The target was a CUB domain of human cubilin.

Target sequence (residues cited without a prefix): GNDNIVGTHGKVASPFWPENYPHNSNYQWTVNVNASHVVHGRILEMDIEEIQNCYYDKLRIYDGPSIHARLIGAYCGTQTESFSSTGNSLTFHFYSDSSISGKGFLLEWFAV

Starting antibody Fv (heavy chain H: and light chain L:, each numbered sequentially): VH: QVQLVQSGAEVKKPGSSVKVSCKASGYTSIHANVHWVRQAPGQGLEWIGWIFTHEGITEYNEKFKGKATITADESTNTAYMELSSLRSEDTAVYYCARKEEEDEGRYWGQGTLVTVSS VL: DIQMTQSPSTLSASVGDRVTITCRSSQSYTDESLKNRVEWYQQKPGKAPKLLIYKASNLLSGVPARFSGSGSGTEFTLTISSLQPDDFATYYCFQEIPPSHTFGQGTKVEVK

Co-folded model of the target and the binder:
């Protein structure tokens, strides 16, 4: 699914958070803030199945309004990271193909 | 339906290099994994390596580290595999196989015969 | 490195026979996300391989129901319940676990 989020601050979490994420997840969220601001975010908690180079499951973060924007990075395991957009949008993409899952992720974001 | 078309057959001398292309056409996903596989005459399948074409992340079979280089060009939906320092035992049909994150199938190219002979 | 050992190497069979091909991994995987990362492929002369089974037991859409897969961890089996003329081919198992991705040596199923 694709969710469009508008506002000045909020949180994004994997499906069923804080319960384990579903197998074969493919979810997108785009955060849009005022054109004069950028989006700053931080991963608060992550428990995504970590297999070498995030081969199976991952959270991707894009600097822009879609997955066609510049990839900031792909994350799994127990990483906590901060990130910022260069414009007024960030896009998150969560993918899993594992038969085992973890809690997933919880992140927060702010217009700044 | 995604279709993969590979570059044509090549005849190479020992010590040279070859670069095989694998172009995806049709409605393709941005998130795809492309594997390269070879098959020497009368032999089984041998995995060479893979690339996540959007992220640019690669992994190689240890046997092919330093010998194979896998790359991708998202603007043309084309993956490449280059083999260096070719020897006669590198004579094989080379296949690309693409998996898109949206489905469980694999799309295979037609194969590219690389013949290494003096 | 992980090795996949297929047996038999060659199998002579008649139309209607039940055919069983086994594949044994040199390393046992009990983790739920890893224990079933085996695919089965069919290949005919001059043609690219064709995926039949993914994640050990899942039949790919469009593959005839006479094909089935089973196993986990160390030993995996491809079964053809009633061999058809189109099924004379070479079959490969493939274990997709980073950093090792390994084909078995193949099993040629030929007419008796």
């Amino acid at each position: 699914g694709n969710d469009n989020i508008v506002g000045t601050h909020g949180k994004v979490a994997s499906p069923f958070w804080p319960e384990n994420y579903p197998h074969n997840s493919n979810y997108q969220w785009t955060v849009n803030v005022n054109a004069s601001h950028v989006v700053h975010g931080r991963i608060l908690e992550m428990d995504i199945e970590e297999i070498q180079n995030c081969y199976y499951d991952k959270l991707r973060i894009y600097d822009g309004p879609s997955i066609h924007a510049r990839l900031i990075g792909a994350y799994c395991g127990t990483q906590t990271e901060s990130f910022s957009s260069t414009g007024n949008s960030l896009t998150f993409h969560f993918y899993s193909d594992s038969s085992i899952s973890g809690k997933g992720f919880l992140l927060e974001w702010f217009a700044v | 339906q995604v279709q993969l078309v590979q570059s044509g057959a090549e005849v190479k001398k020992p010590g040279s290099s070859v670069k095989v292309s694998c172009k995806a056409s049709g409605y393709t996903s941005i998130h795809a994994n492309v594997h390269w596989v070879r098959q020497a005459p009368g032999q089984g399948l041998e995995w060479i390596g893979w690339i996540f074409t959007h992220e640019g992340i690669t992994e190689y079979n240890e046997k092919f580290k330093g010998k194979a280089t896998i790359t991708a060009d998202e603007s043309t939906n084309t993956a490449y595999m280059e083999l260096s320092s070719l020897r006669s035992e590198d004579t094989a049909v080379y296949y690309c196989a693409r998996k898109e994150e949206e489905d469980e199938g694999r799309y295979w190219g037609q194969g590219t015969l690389v013949t290494v002979s003096s | 490195d992980i090795q996949m050992t297929q047996s038999p190497s060659t199998l002579s069979a008649s139309v209607g026979d039940r055919v069983t091909i086994t594949c044994r991994s040199s390393q046992s995987y009990t983790d739920e996300s890893l224990k079933n990362r085996v695919e089965w492929y069919q290949q005919k002369p001059g043609k690219a391989p064709k995926l039949l089974i993914y994640k050990a037991s899942n039949l790919l859409s469009g593959v005839p129901a006479r094909f089935s897969g089973s196993g986990s961890g160390t030993e995996f089996t491809l079964t053809i319940s009633s061999l058809q003329p189109d099924d004379f081919a070479t079959y490969y198992c493939f274990q997709e676990i980073p950093p090792s991705h390994t084909f078995g040596q193949g099993t040629k199923v030929e007419v008796k």

All structures and outcomes here were computed predictions, with no measured affinity behind them.

The first mutant was H:E55D + H:E101L. H:E55, in CDR-H2, had formed a salt bridge with the target's R60 and rested against L71, while H:E101, in CDR-H3, had paired with both K58 and R60 and lain against Y95. The mutant scored far below the starting design, which remained the running best. It had no reliable pose. Shortening one acid and removing the other probably left the basic K58 and R60 poorly paired, although the two edits could not be judged separately.

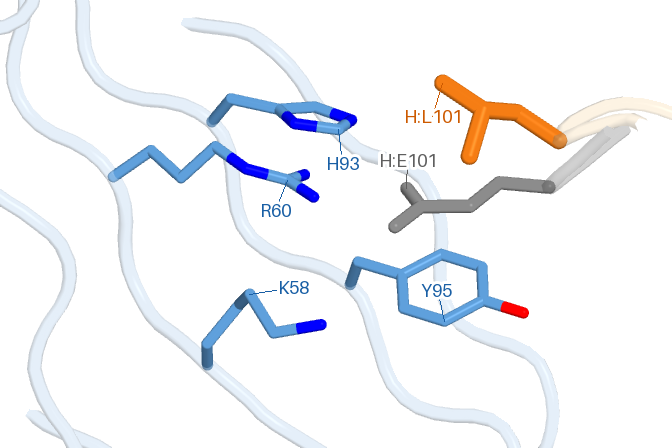
H:E101L laid onto the earlier pose near K58, R60, H93 and Y95, with the old side chain gray, the new one orange and target residues blue. Only one of the repeated predictions is pictured each time, with dashes for its possible hydrogen bonds; a bond that most other predictions lack is treated as absent in the text.

H:E59Y replaced a CDR-H2 glutamate that had hydrogen-bonded to N53. This mutant scored below the running best and was dropped. Its position on the target was uncertain, but a bulky, rigid ring may have suited this polar loop less well than a flexible hydrogen-bond acceptor.

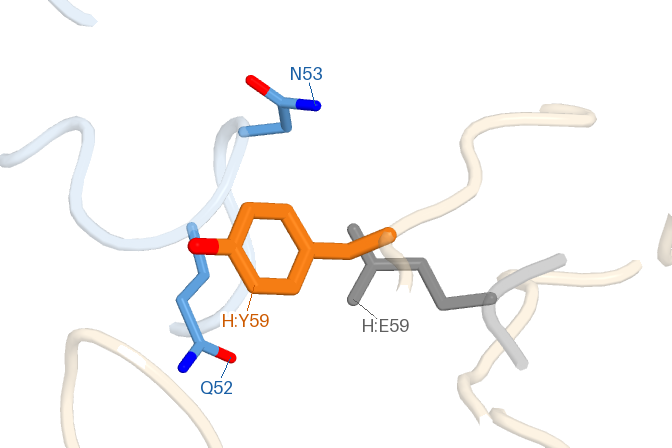
H:E59Y beside the target's Q52 and N53.

Next came H:T58S + L:N36D, in CDR-H2 and CDR-L1, where neither original residue had touched the target consistently. The pair scored above the starting design and became the running best. L:D36 now met S99 and hydrogen-bonded to it, while H:S58 still had no steady contact. Elsewhere, H:E55 traded its contact with L71 for a salt bridge to K58, an unfavorable approach of L:D31 to the acidic E49 disappeared, and L:E96 lost a hydrogen bond to Y55. Better polar pairing may have explained the gain, but neither edit was tested alone.

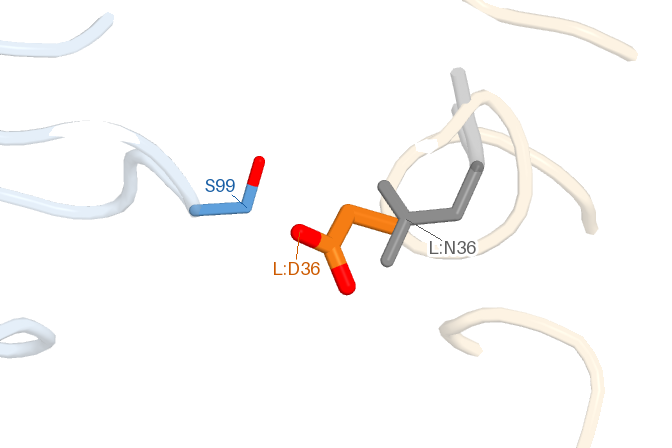
L:N36D with the target's S99.

In CDR-L3, L:P98I changed a proline that had nestled against I51 and Y56. The result scored below the running best, so the proline stayed. Isoleucine touched Q52 instead of those two residues, and H:E55 lost its bridge to K58. New hydrogen bonds from H:H35 and L:E96 to Y55 evidently did not compensate. Proline's compact ring and constrained backbone probably fitted the hydrophobic patch better.

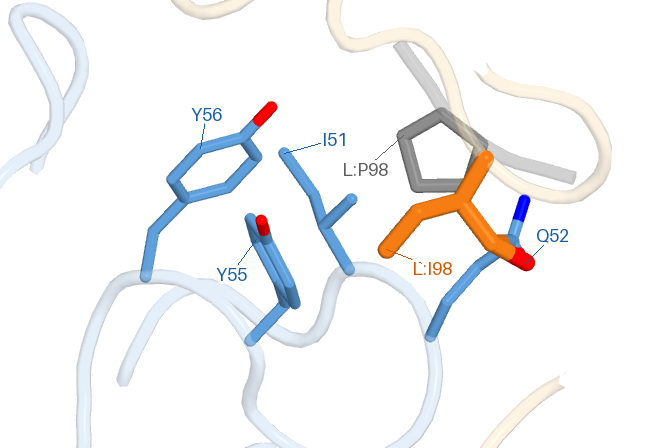
L:P98I among I51, Q52, Y55 and Y56.

The mutant H:N33K + H:F52P + L:P99D altered three loops. H:N33 in CDR-H1 had made no steady contact, H:F52 in CDR-H2 had packed against Y55, and L:P99 in CDR-L3 had only grazed Q52. It scored far below the running best and was discarded. No dependable binding mode emerged. Losing an aromatic partner for Y55 was one plausible cause, but adding one proline and removing another could also have reshaped the loops.

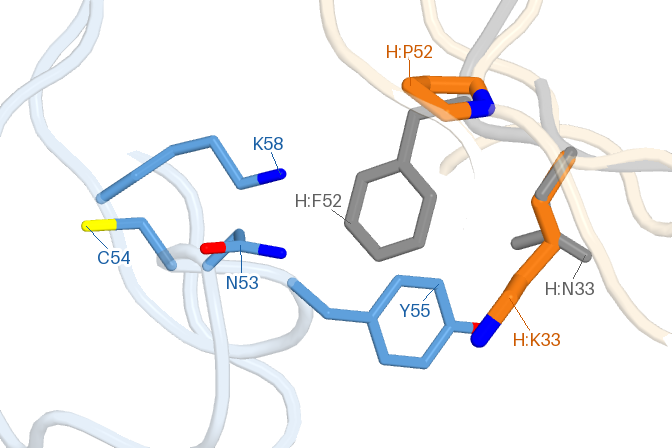
H:F52P and H:N33K laid onto the earlier pose near N53, C54, Y55 and K58.

H:E101D + L:P98A + L:H101R changed both CDR3 loops. H:E101 had bridged to R60 and met Y95 through packing and a backbone hydrogen bond, L:P98 had leaned on I51 and Y56, and L:H101 had just brushed Y56. The running best held, with this mutant scoring far below it. The complex could not be modelled with confidence. Aspartate kept the charge but may have lacked the reach, alanine offered less packing surface, and arginine brought a charge next to the tyrosines. Any of these could have contributed.

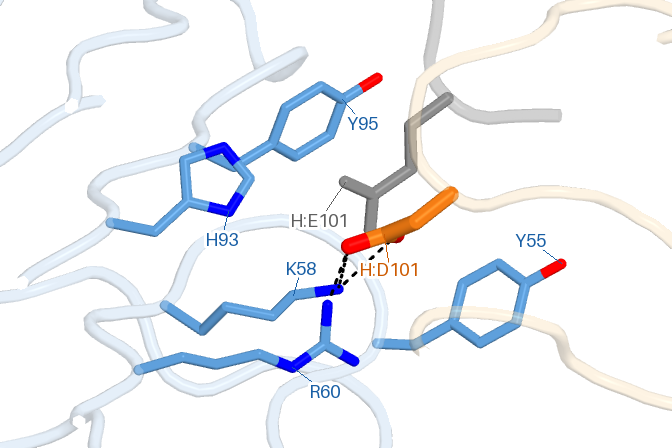
H:E101D with Y55, K58, R60, H93 and Y95.

H:H31L + L:S33R edited the two CDR1 loops. H:H31 had sat against R60 and I67 and hydrogen-bonded to Y62, whereas L:S33 had no consistent partner in the running best. The mutant scored about level and was not kept. Leucine packed against I67 and H93, and arginine formed a salt bridge with E49 while touching I51. However, both H:H31 and H:H54 lost their hydrogen bonds to Y62, and the bridge from H:E55 to K58 disappeared. Gains and losses may simply have cancelled.

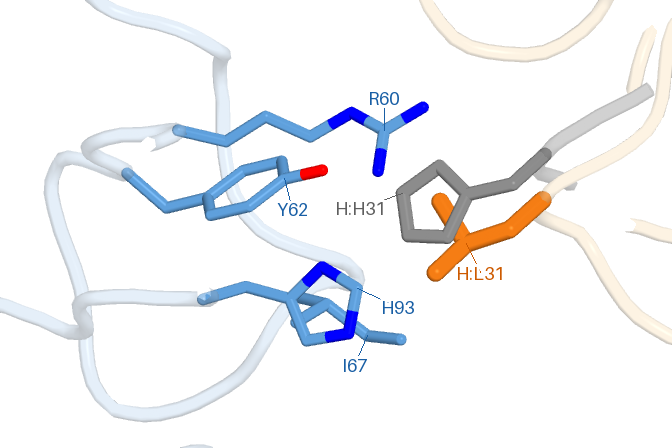
H:H31L near R60, Y62, I67 and H93.

L:E96Y replaced a CDR-L3 residue whose contact in the running best was a backbone hydrogen bond to Y56. It scored far below that design and was set aside. The model gave no trustworthy pose. Since tyrosine could in principle make the same backbone bond, the side chain was the likely problem, perhaps because it crowded Y55 and Y56 or removed a useful charge.

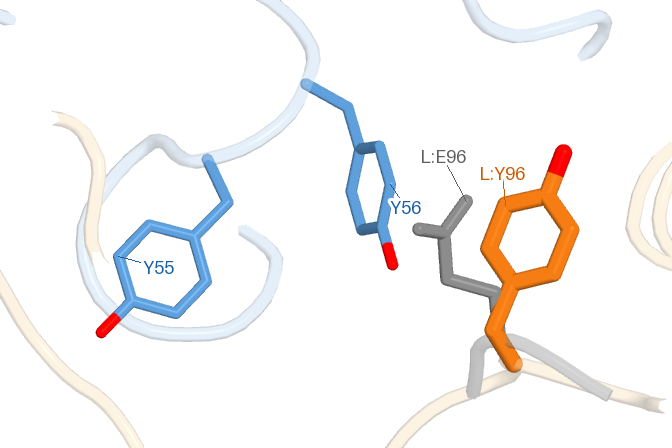
L:E96Y next to the target's Y55 and Y56.

In the same loop, L:H101F changed the histidine that had lightly touched Y56. Scoring above the running best, this mutant took its place. Phenylalanine packed against Y55, and its nonpolar ring probably complemented the tyrosine better than histidine had. H:W50 also reached N53, H:H54 moved its hydrogen bond from Y62 to the backbone of I67, and H:H35 bonded to Y55. That last bond had also appeared in mutants that brought no gain, so the new ring contact was the more persuasive explanation.

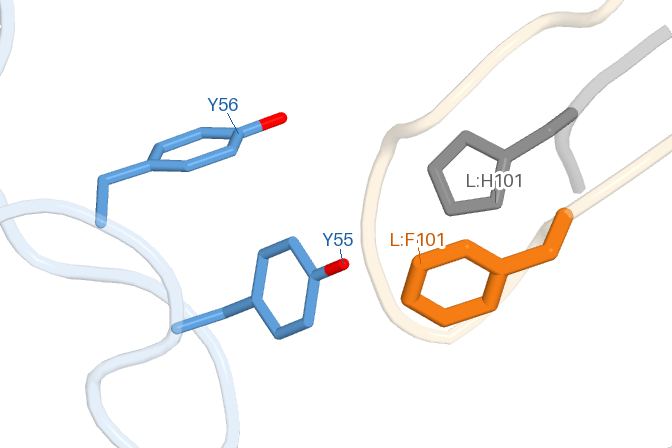
L:H101F next to the target's Y55 and Y56.

L:R37D reversed a charge in CDR-L1. The arginine had formed salt bridges with E49 and D97, packed against Y56 and hydrogen-bonded to S99. The mutant scored far below the running best, and arginine was retained. Aspartate kept only a glancing contact with Y56. L:K55 picked up a salt bridge to D97, but this apparently could not replace a long, positive side chain that had tied several target loop residues together.

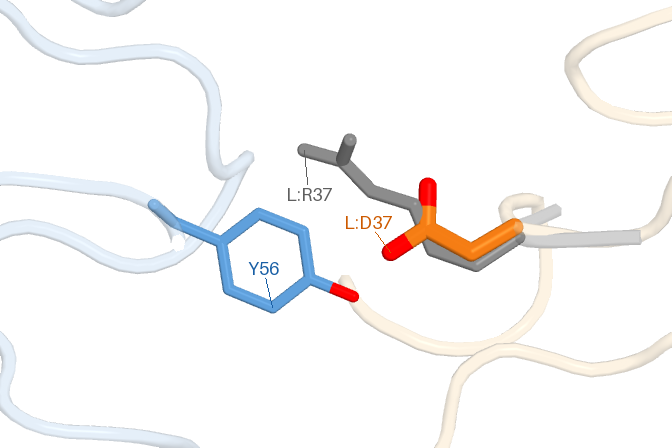
L:R37D near Y56, with the old binder laid onto the new pose.

H:H31F + H:E102H + L:Y29H followed. H:H31 had contacted R60, I67 and H93 and hydrogen-bonded to Y62. H:E102 in CDR-H3 had skimmed N26, and L:Y29 in CDR-L1 had no steady contact. This combination scored above the running best, and all three edits were carried forward. Phenylalanine kept the packing against R60, I67 and H93 without the hydrogen bond, while H:H54 regained its own bond to Y62. Neither new histidine engaged the target consistently. A larger nonpolar ring may have suited the patch, but the gain could not be assigned to H:H31F alone.

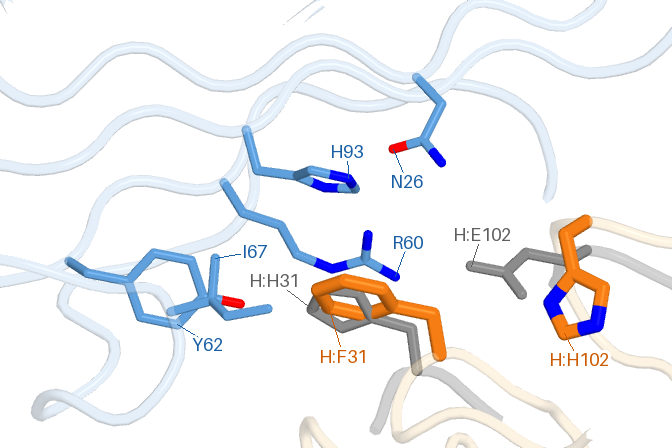
H:H31F and H:E102H with N26, R60, Y62, I67 and H93.

L:E32R reversed the charge of a CDR-L1 residue that had no lasting target contact in the running best. It scored about even with that design and was not adopted. The arginine lay against I100, while L:K55 lost a hydrogen bond to S98. With no salt bridge made or broken, charge seemed to matter little here.

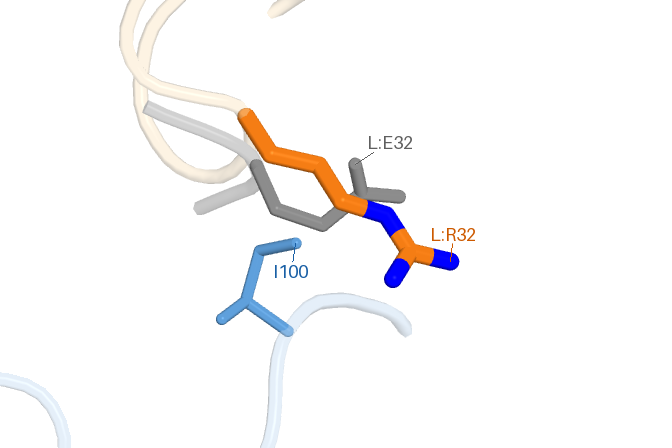
L:E32R beside the target's I100.

L:R37S put a small, neutral residue in place of the arginine that contacted E49, D97, Y56 and S99. This mutant scored far below the running best and was left behind. Serine hardly reached Y56, both salt bridges vanished, and L:S33 shifted from E49 toward S99 and I100. Because a neutral replacement had fared poorly just as an acidic one had, the loss of arginine's own interactions seemed sufficient explanation, without any need for charge repulsion.

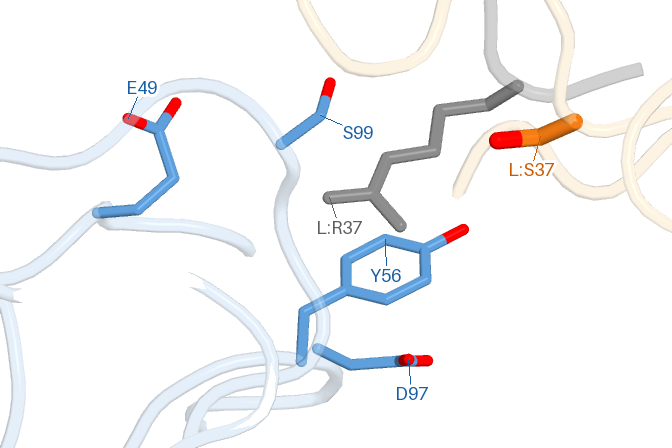
L:R37S with E49, Y56, D97 and S99.

In H:I30F + L:R37S + L:E96D, the same arginine was exchanged along with H:I30 of CDR-H1, which had rested on I67, and L:E96, which had packed and hydrogen-bonded with Y55 and made a backbone bond to Y56. The mutant scored far below the running best, which again stood. H:F30 touched both I67 and H68, L:D96 kept the hydrogen bonds but lost the packing, and L:S37 had no steady partner. L:R37S alone had caused a large drop, so the other edits failed to rescue it, and their own worth remained unknown.

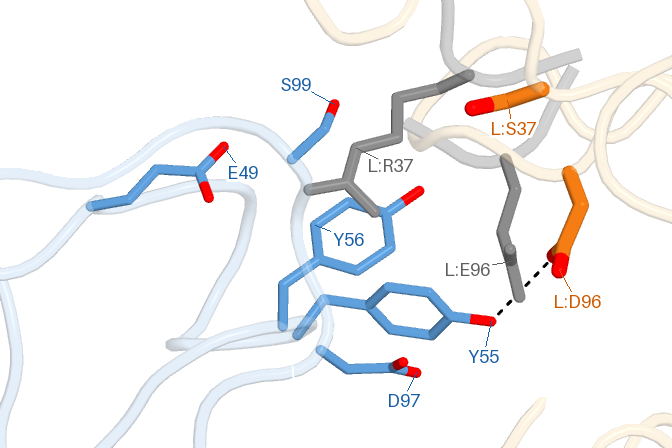
L:E96D and L:R37S near E49, Y55, Y56, D97 and S99.

H:F31Y + H:E59S + L:S33G changed the ring lying against R60, I67 and H93, the glutamate now hydrogen-bonded to Q52, and the serine bonded to E49. Together they scored far below the running best and were not kept. Tyrosine preserved the packing and added a hydrogen bond to Y62. The two smaller residues lost their bonds and only skirted the target, and L:K55 lost its bond to S99. These polar losses were the likelier cause, although a cost from the tyrosine could not be excluded.

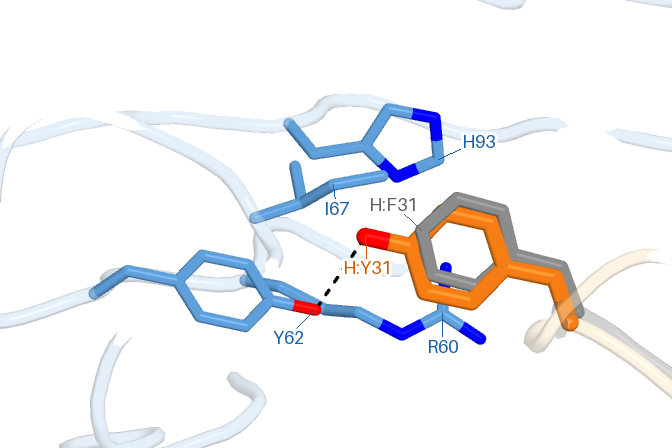
H:F31Y with R60, Y62, I67 and H93.

L:Y54F removed the hydroxyl from a framework tyrosine that had made marginal contact with S98. It scored much the same as the running best and was not taken up. Phenylalanine had no steady contact, suggesting that the hydroxyl had contributed little.

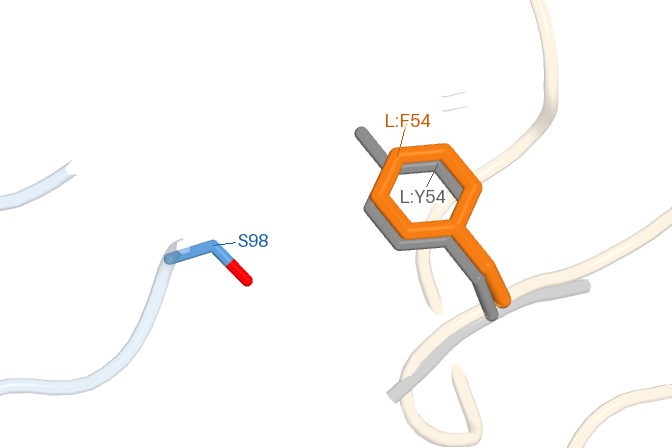
L:Y54F beside the target's S98.

The overall best design therefore carried H:H31F + H:T58S + H:E102H + L:Y29H + L:N36D + L:H101F. It scored far above the starting design and had a confidently predicted interface.

Final sequence: VH: QVQLVQSGAEVKKPGSSVKVSCKASGYTSIFANVHWVRQAPGQGLEWIGWIFTHEGISEYNEKFKGKATITADESTNTAYMELSSLRSEDTAVYYCARKEEHDEGRYWGQGTLVTVSS VL: DIQMTQSPSTLSASVGDRVTITCRSSQSHTDESLKDRVEWYQQKPGKAPKLLIYKASNLLSGVPARFSGSGSGTEFTLTISSLQPDDFATYYCFQEIPPSFTFGQGTKVEVK

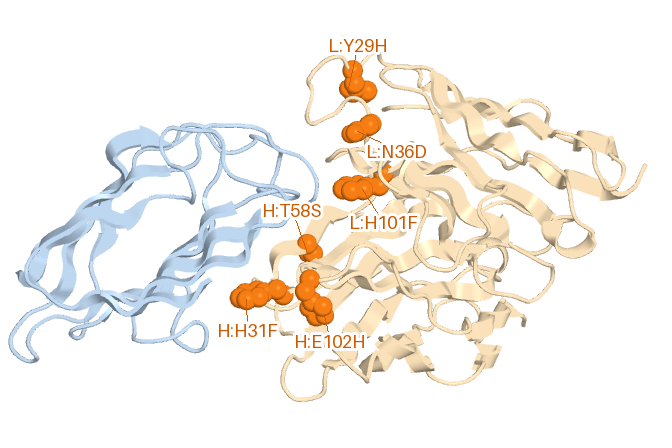
The whole final complex, with the target pale blue, the binder pale orange and side chains that differ from the start shown as orange spheres.

The predictions favored a binder that surrounded the target's Y55 and Y56 with rings and paired the charged patches on either side. H:W50, H:F52, L:P98 and L:F101 packed against Y55, with phenylalanine preferred to histidine at L:101 and proline to isoleucine at L:98. The acidic E49 and D97 called for a long, positive side chain, supplied by L:R37. The basic K58 and R60 were met by the glutamates H:E55 and H:E101, although these were only tested in combined edits. H:F31 covered R60, I67 and H93 in the best design, while H:E59, L:E96 and L:S33 provided hydrogen bonds to Q52, Y55 and E49, respectively.

The predictions argued against small or acidic residues at L:37, tyrosine at L:96 or H:59, and combinations that shortened or removed the glutamates facing K58 and R60. L:32 and L:54 tolerated the changes tried, and a new contact was no guarantee of better predicted binding when established ones were lost.